Designing a nanobody against a MarR family regulator

The target is a bacterial transcriptional regulator of the MarR family, possibly just one domain of it. The site is mostly helical, mixing leucines with charged and polar side chains, and takes in nearby loops and both ends of the chain.

Target sequence: MEIDKVSLLILSILQESNATRPGTGMTLREIANEVNLSADRTYALITVSRKVWAMRDMGYVTSKLKTNKADMFYISAKGKEIREVLLSEE

The binder is a 124-residue nanobody with three variable loops, CDR1, CDR2 and CDR3.

Starting sequence: QVQLQESGGGLVQTGGSLRLSCKASGRYIYNRSLAWSRQAPGKQREFVASIGSIGGRTYYSGSVKGRFTVSRDNAKETVYLQMNDLKPEDSAVYYCAAAKRSGVLTSLSEFDYWGRGTQVTVSS

Co-folded model of the target and the binder:
């Protein structure tokens, strides 16, 4: 399974922003804003969103709908594990 | 294959300024916390400054806070240390470091990869 550099950055954003539990998630727009502050170039919201959705499908990210708000995303235990593995590579 | 290469060291007068650069490459490098440390002759290596991977968050040792600024440019894969108001006690070999973690880190033990260093000498 392949995790690209922007997808790993998204996992790091969720971890460092404490988006690690159902009550502490981030919206797609918040995630994209943080990506664009930290990445090597600017990515469109839809591009970032598709990566978040793909990671949710793979079990690395979980979402919870807040009442009257956009979905909130947070990193799962599986997402934390793959992130640690990838960051440990030389 | 994390690789760290410092540059920009040299001789500078007291009160002067110097900007160090560190080319920091490797898979996922912009997901890693980066830092600067220094070691003067006969002393232990000491923490200088760190910068997290996210949002430009930084941390400085007390001895350099207000005089030194750490920054990173992920497009150029480079971390910088701007050193202003330099003092003789700032003379040291300065080392760039990278961590397996991505947060703002405050201890040398949290950094896993180290460069070869660049000499900074501050004269009276």

All structures and outcomes here are computed, not measured, so every statement about binding is a prediction. Numbering is sequential along each chain, rather than by an antibody scheme. Mutations are always in the binder, and the partners they touch are the target's. Each variant is built on and compared with the current lead, initially the starting design.

1. What follows from changing arginine 27 to valine, serine 53 to aspartate and tyrosine 113 to isoleucine? Arg27 in CDR1 forms a salt bridge with Glu89, the backbone of Ser53 in CDR2 hydrogen-bonds to Ser38, and Tyr113 in CDR3 grazes the target's tail. Prediction: the combination diminishes binding, and the starting design stays. No reliable pose emerges. Valine cannot keep the salt bridge, but any of the mutations could be responsible.

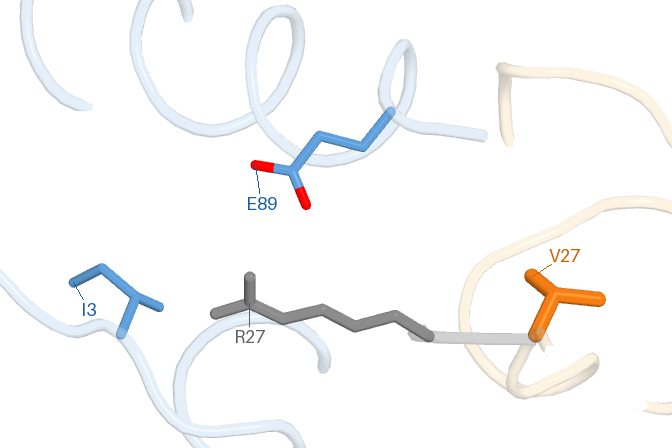
Arginine 27 to valine, overlaid on the earlier pose near Ile3 and Glu89, with the old side chain gray, the new one orange and target residues blue. The close-ups each come from a single predicted structure, whose polar contacts are dashed; the discussion ignores those that don't recur across predictions.

2. How does tyrosine 28 to tryptophan fare? This CDR1 tyrosine lies against Lys5, Leu8 and Leu86 and hydrogen-bonds to the backbone of Ile3. Prediction: the mutation is advantageous and gives a new lead. Trp28 keeps that packing, adds Asp4, and trades the Ile3 bond for hydrogen bonds to Glu89 and the Leu86 backbone. Its larger ring probably covers the leucine patch better, although binder Ala75 loses touch with Asp40.

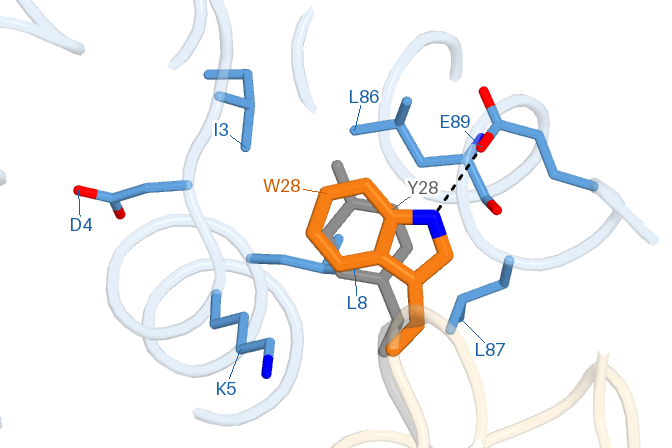
Tyrosine 28 to tryptophan, with target Lys5, Leu8, Leu86 and Glu89.

3. What about serine 53 to tryptophan? The serine holds Ser38 through a backbone hydrogen bond. Prediction: binding is diminished, so the lead keeps its serine. Trp53 rests on Leu9 and Ser38 without that bond. The binder gains contacts with Leu87 and Glu90, but its Asn31 leaves Leu9 and its Ile54 leaves Ser12, suggesting that the ring displaces its neighbors.

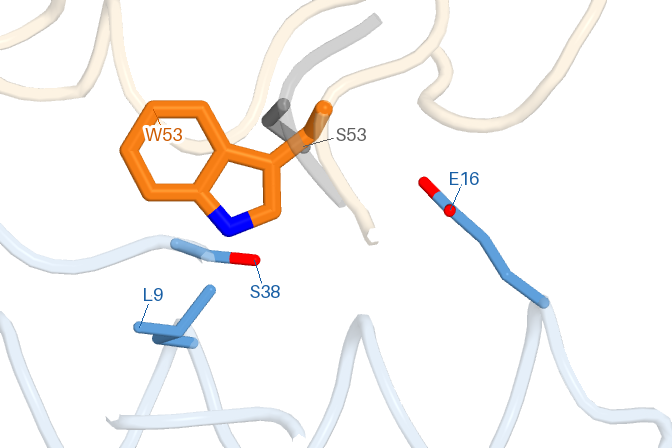
Serine 53 to tryptophan, with target Leu9, Glu16 and Ser38.

4. Suppose we change asparagine 31 to isoleucine and lysine 100 to arginine? Asn31 in CDR1 packs against Leu8 and Leu9 and hydrogen-bonds to the backbone of Lys5 and Leu9, while Lys100 in CDR3 touches Ser88. Prediction: the pair is severely damaging and is dropped. The model cannot place this binder with confidence. Isoleucine lacks the amide for those hydrogen bonds, a plausible cost, though the longer arginine may also matter.

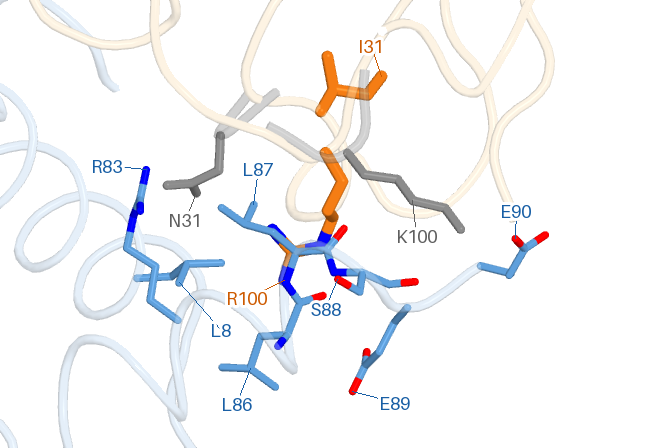
Asparagine 31 to isoleucine and lysine 100 to arginine, overlaid on the earlier pose near target Leu8, Leu87 and Ser88.

5. What comes of tyrosine 30 to threonine with isoleucine 54 to glycine? Tyr30 in CDR1 contacts Lys5, Leu9 and Asp40, and Ile54 in CDR2 lies on Ser12, Ile13 and Glu16. Prediction: binding gets a large boost, and both mutations enter the lead. The pose shifts. Thr30 only brushes Lys5, while Gly54 makes a backbone-to-backbone hydrogen bond with Ser38. Binder Arg57 now pairs with Glu34 and Trp28 reaches Leu87, although Asn31 releases Leu9. Shedding bulk may let the loops settle better, but neither mutation can be credited alone.

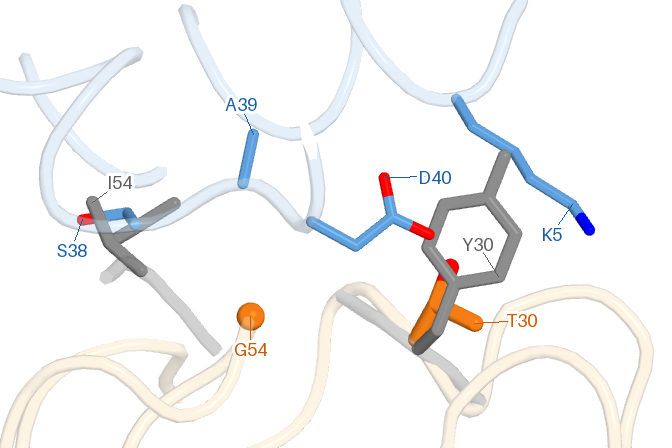
Isoleucine 54 to glycine and tyrosine 30 to threonine, with the old binder overlaid on the new pose near target Lys5, Ser38 and Asp40.

6. How does CDR3 take serine 102 to leucine and glycine 103 to lysine? Both residues hydrogen-bond to Glu16 through their backbones, and Ser102 also uses its hydroxyl. Prediction: the variant sharply diminishes binding, leaving the lead unchanged. The backbone bonds survive and Leu102 packs against Leu9, Ser12, Ile13 and Glu16, but the hydroxyl bond is gone. Binder Arg32 also loses its packing with Leu87, and Arg57 with Leu37. Added bulk here may unseat the other loops.

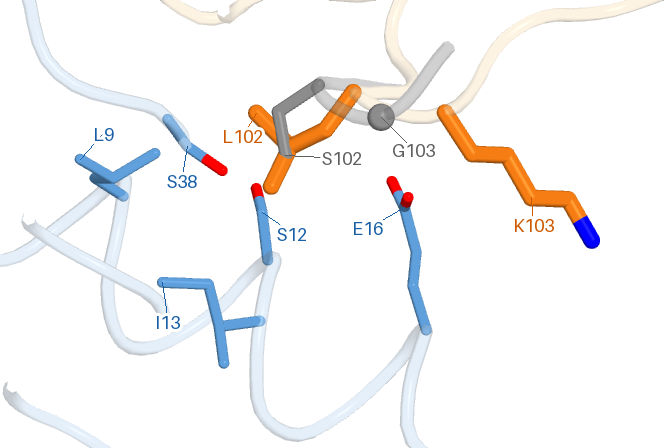
Serine 102 to leucine and glycine 103 to lysine, with target Leu9, Ser12, Ile13 and Glu16.

7. What does tryptophan 28 to aspartate do? In the current lead, Trp28 spans Asp4, Lys5, Leu8, Leu86, Leu87 and Glu90, with hydrogen bonds involving Leu86 and Glu90. Prediction: the mutation is highly damaging, and tryptophan stays. No dependable pose is found. A short, negative side chain is likely a poor match for leucines bordered by acidic residues.

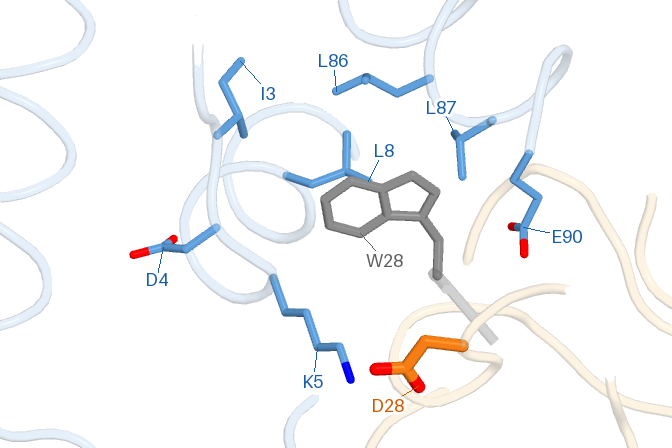
Tryptophan 28 to aspartate, overlaid on the earlier pose near target Asp4, Leu8, Leu86 and Glu90.

8. And serine 53 to threonine? Ser53 now hydrogen-bonds to the backbone of Ser38. Prediction: this is damaging and is not kept. Thr53 preserves the bond, while binder Trp28 loses contact with Leu87. The local contacts do not explain the decline, though the extra methyl group may nudge the pose.

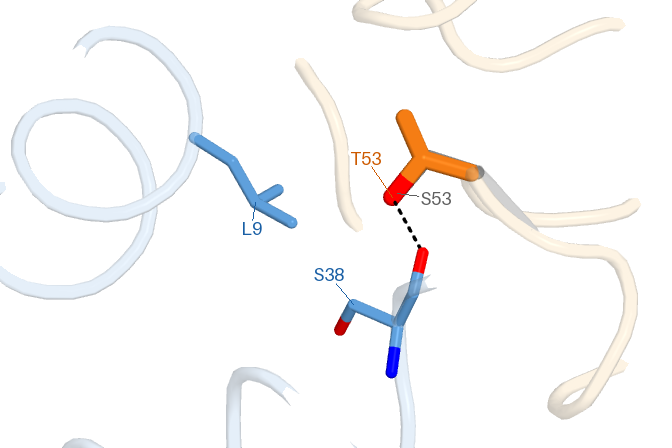
Serine 53 to threonine, with target Leu9 and Ser38.

9. Where do glycine 56 to aspartate and arginine 57 to leucine take us? In CDR2, Gly56 grazes Leu37, while Arg57 lies against it and forms a salt bridge with Glu34. Prediction: binding is greatly diminished, and the lead stands. The binder's placement becomes uncertain. Removing a positive charge and adding a negative one near Glu34 could both contribute.

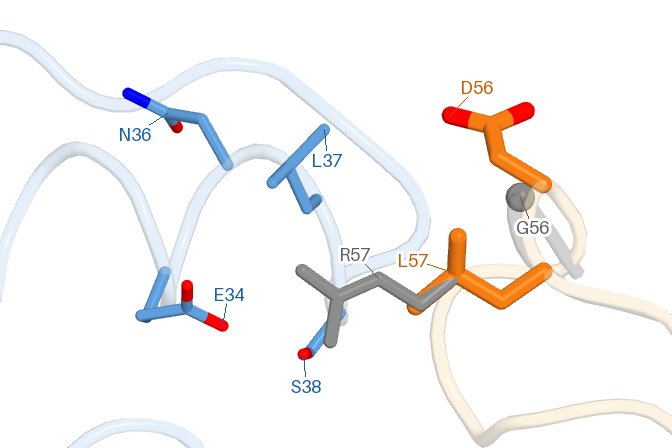
Arginine 57 to leucine and glycine 56 to aspartate, overlaid on the earlier pose near target Glu34 and Leu37.

10. What happens with arginine 27 to asparagine, arginine 57 to histidine and arginine 101 to histidine? The Arg27 backbone bonds to Glu90, Arg57 engages Glu34 and Leu37, and Arg101 in CDR3 rests on Glu16. Prediction: together they are very damaging, and none is retained. There is no trustworthy pose to inspect. Each arginine sits by a glutamate, so mostly neutral replacements may weaken the electrostatic attraction.

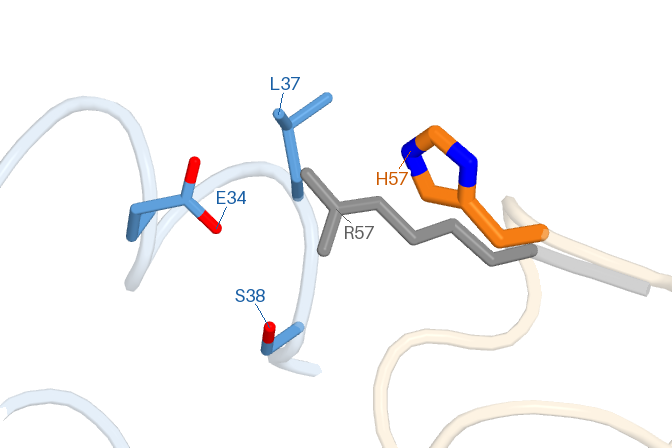
Arginine 57 to histidine, overlaid on the earlier pose near target Glu34, Leu37 and Ser38.

11. What of isoleucine 29 to proline with serine 102 to histidine? Ile29 in CDR1 has only slight contact with Glu90, and Ser102 hydrogen-bonds to Glu16. Prediction: binding is strongly diminished, so the pair is set aside. The model settles on no convincing complex. Proline might distort the backbone beside binder Trp28, or histidine might crowd the target helix.

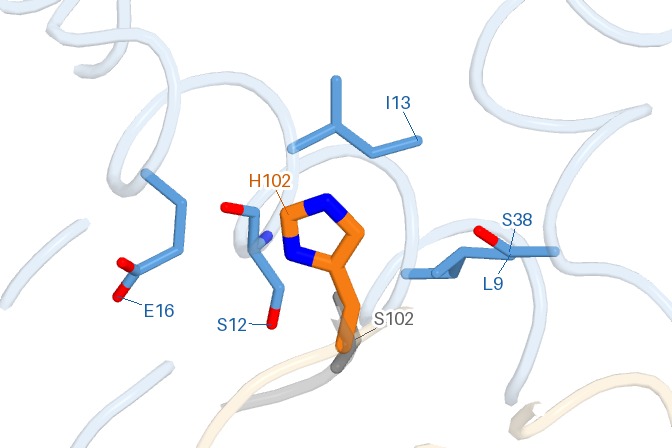
Serine 102 to histidine, with target Leu9, Ser12, Ile13 and Glu16.

12. How do threonine 30 to serine, serine 53 to glutamine and arginine 57 to serine work together? Thr30 skims Lys5, Ser53 bonds to the Ser38 backbone, and Arg57 contacts Glu34 and Leu37. Prediction: the set is heavily damaging, and the lead is unchanged. Without a reliable pose, we can only suspect the longer side chain at 53 and the missing charge at 57.

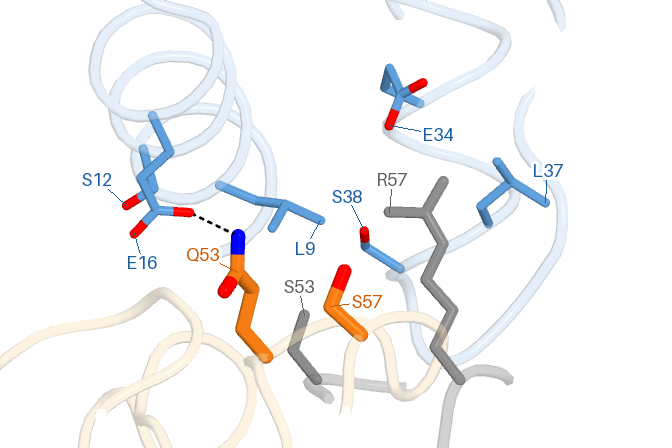
Serine 53 to glutamine and arginine 57 to serine, with target Leu9, Glu34, Leu37 and Ser38.

13. What results from glycine 54 to aspartate and arginine 57 to valine? Gly54 pairs its backbone with that of Ser38, and Arg57 bridges to Glu34. Prediction: these markedly diminish binding and are discarded. The pose is unresolved. Valine cannot form the salt bridge, and aspartate may both crowd the backbone contact and be repelled by the target's nearby Asp40.

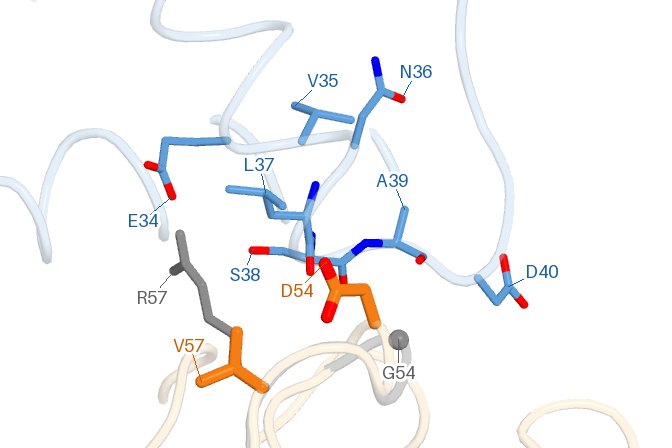
Glycine 54 to aspartate and arginine 57 to valine, overlaid on the earlier pose near target Glu34, Ser38 and Asp40.

14. Suppose we combine serine 53 to alanine, serine 102 to threonine and tyrosine 113 to arginine? Ser53 hydrogen-bonds to the Ser38 backbone, Ser102 to Glu16, and Tyr113 to the Leu87 backbone. Prediction: the combination is advantageous and becomes the current lead. Ala53 packs against Ser38, Thr102 keeps the backbone bond to Glu16 while touching Leu9 and Ser12, and Arg113 just reaches Glu90. Binder Asn31 regains Leu9, though Arg32 stops packing on Leu87. Compact packing may outweigh the lost hydrogen bonds, but the individual contributions are unknown.

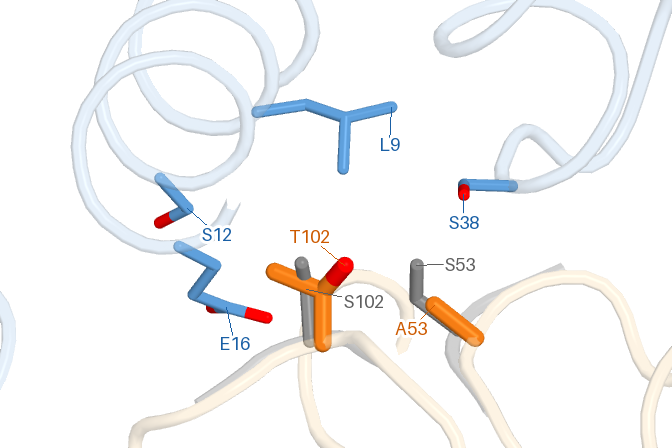
Serine 102 to threonine and serine 53 to alanine, with target Leu9, Ser12, Glu16 and Ser38.

15. How does tryptophan 28 to histidine compare? Trp28 covers Leu8, Leu86 and Leu87 and extends to Asp4, Lys5 and Glu90. Prediction: binding is much diminished, and the lead keeps tryptophan. His28 retains only Leu8 and Leu86. Binder Arg27 picks up Leu86 but, along with Gln1 and Val2, lets go of Glu90. The smaller, more polar ring seems unable to hold this patch together.

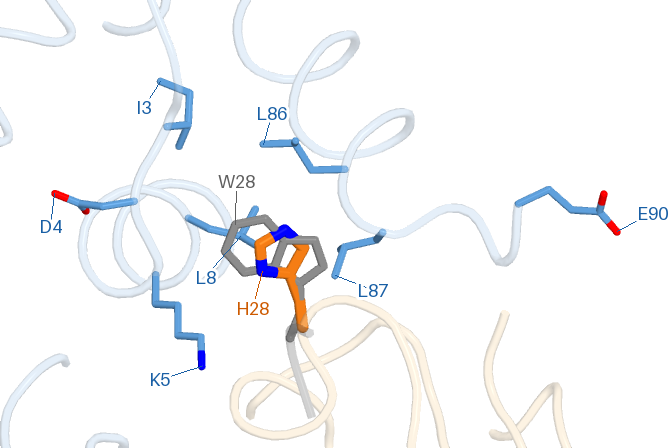
Tryptophan 28 to histidine, with target Lys5, Leu8, Leu86, Leu87 and Glu90.

16. What follows from arginine 27 to glutamine, arginine 57 to tyrosine and arginine 101 to phenylalanine? Arg27 packs and hydrogen-bonds at Glu90, Arg57 pairs with Glu34 and touches Leu37, and Arg101 pairs with Glu16. Prediction: the variant is severely damaging and is passed over. Tyr57 still touches Leu37 and Phe101 touches Glu16, but both salt bridges vanish, and Gln27 merely grazes Glu89. Binder Trp28 also loses its bond to Glu90. Aromatic packing apparently cannot make up for the lost charges.

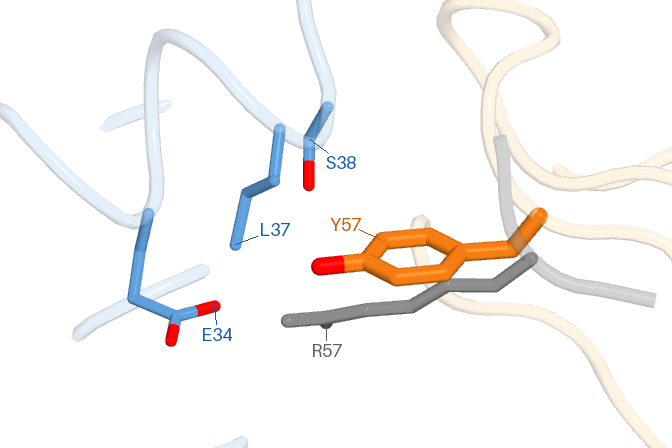
Arginine 57 to tyrosine, with target Glu34, Leu37 and Ser38.

The best design is variant 14, which carries Trp28, Thr30, Ala53, Gly54, Thr102 and Arg113. It has a confidently modeled interface and is predicted to bind far better than the start.

Final sequence: QVQLQESGGGLVQTGGSLRLSCKASGRWITNRSLAWSRQAPGKQREFVASIGAGGGRTYYSGSVKGRFTVSRDNAKETVYLQMNDLKPEDSAVYYCAAAKRTGVLTSLSEFDRWGRGTQVTVSS

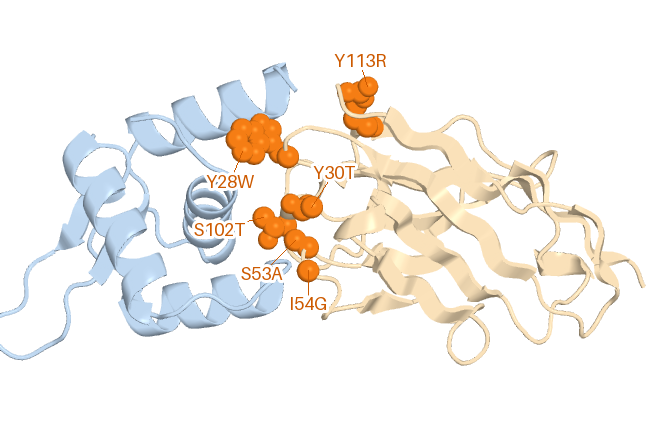
The final complex, with the target pale blue, the binder pale orange and side chains that differ from the start as orange spheres.

What does this target want from a binder? The predictions most clearly favor a large aromatic side chain at binder position 28, over the target's Leu8, Leu86 and Leu87. Tryptophan beats tyrosine, while histidine and aspartate do far worse.

They also favor compact residues at binder positions 53 and 54, beside Ser38, and at 102 and 103, where the backbone bonds to Glu16. Tryptophan and even threonine at 53 are predicted to diminish binding. Asn31, bonded to the Lys5 backbone, and the small Thr30 complete this picture, though each is tested only alongside other mutations.

Around these contacts, the modeled interface sets positive charges against the target's glutamates: Arg57 with Glu34, Arg101 with Glu16, Lys100 with Glu84 and Arg32 with Glu90. Every variant that replaces Arg57 fares far worse, although none isolates it. The predictions thus favor keeping these charges, avoiding new acidic residues at the interface, and reserving bulk for the leucine patch.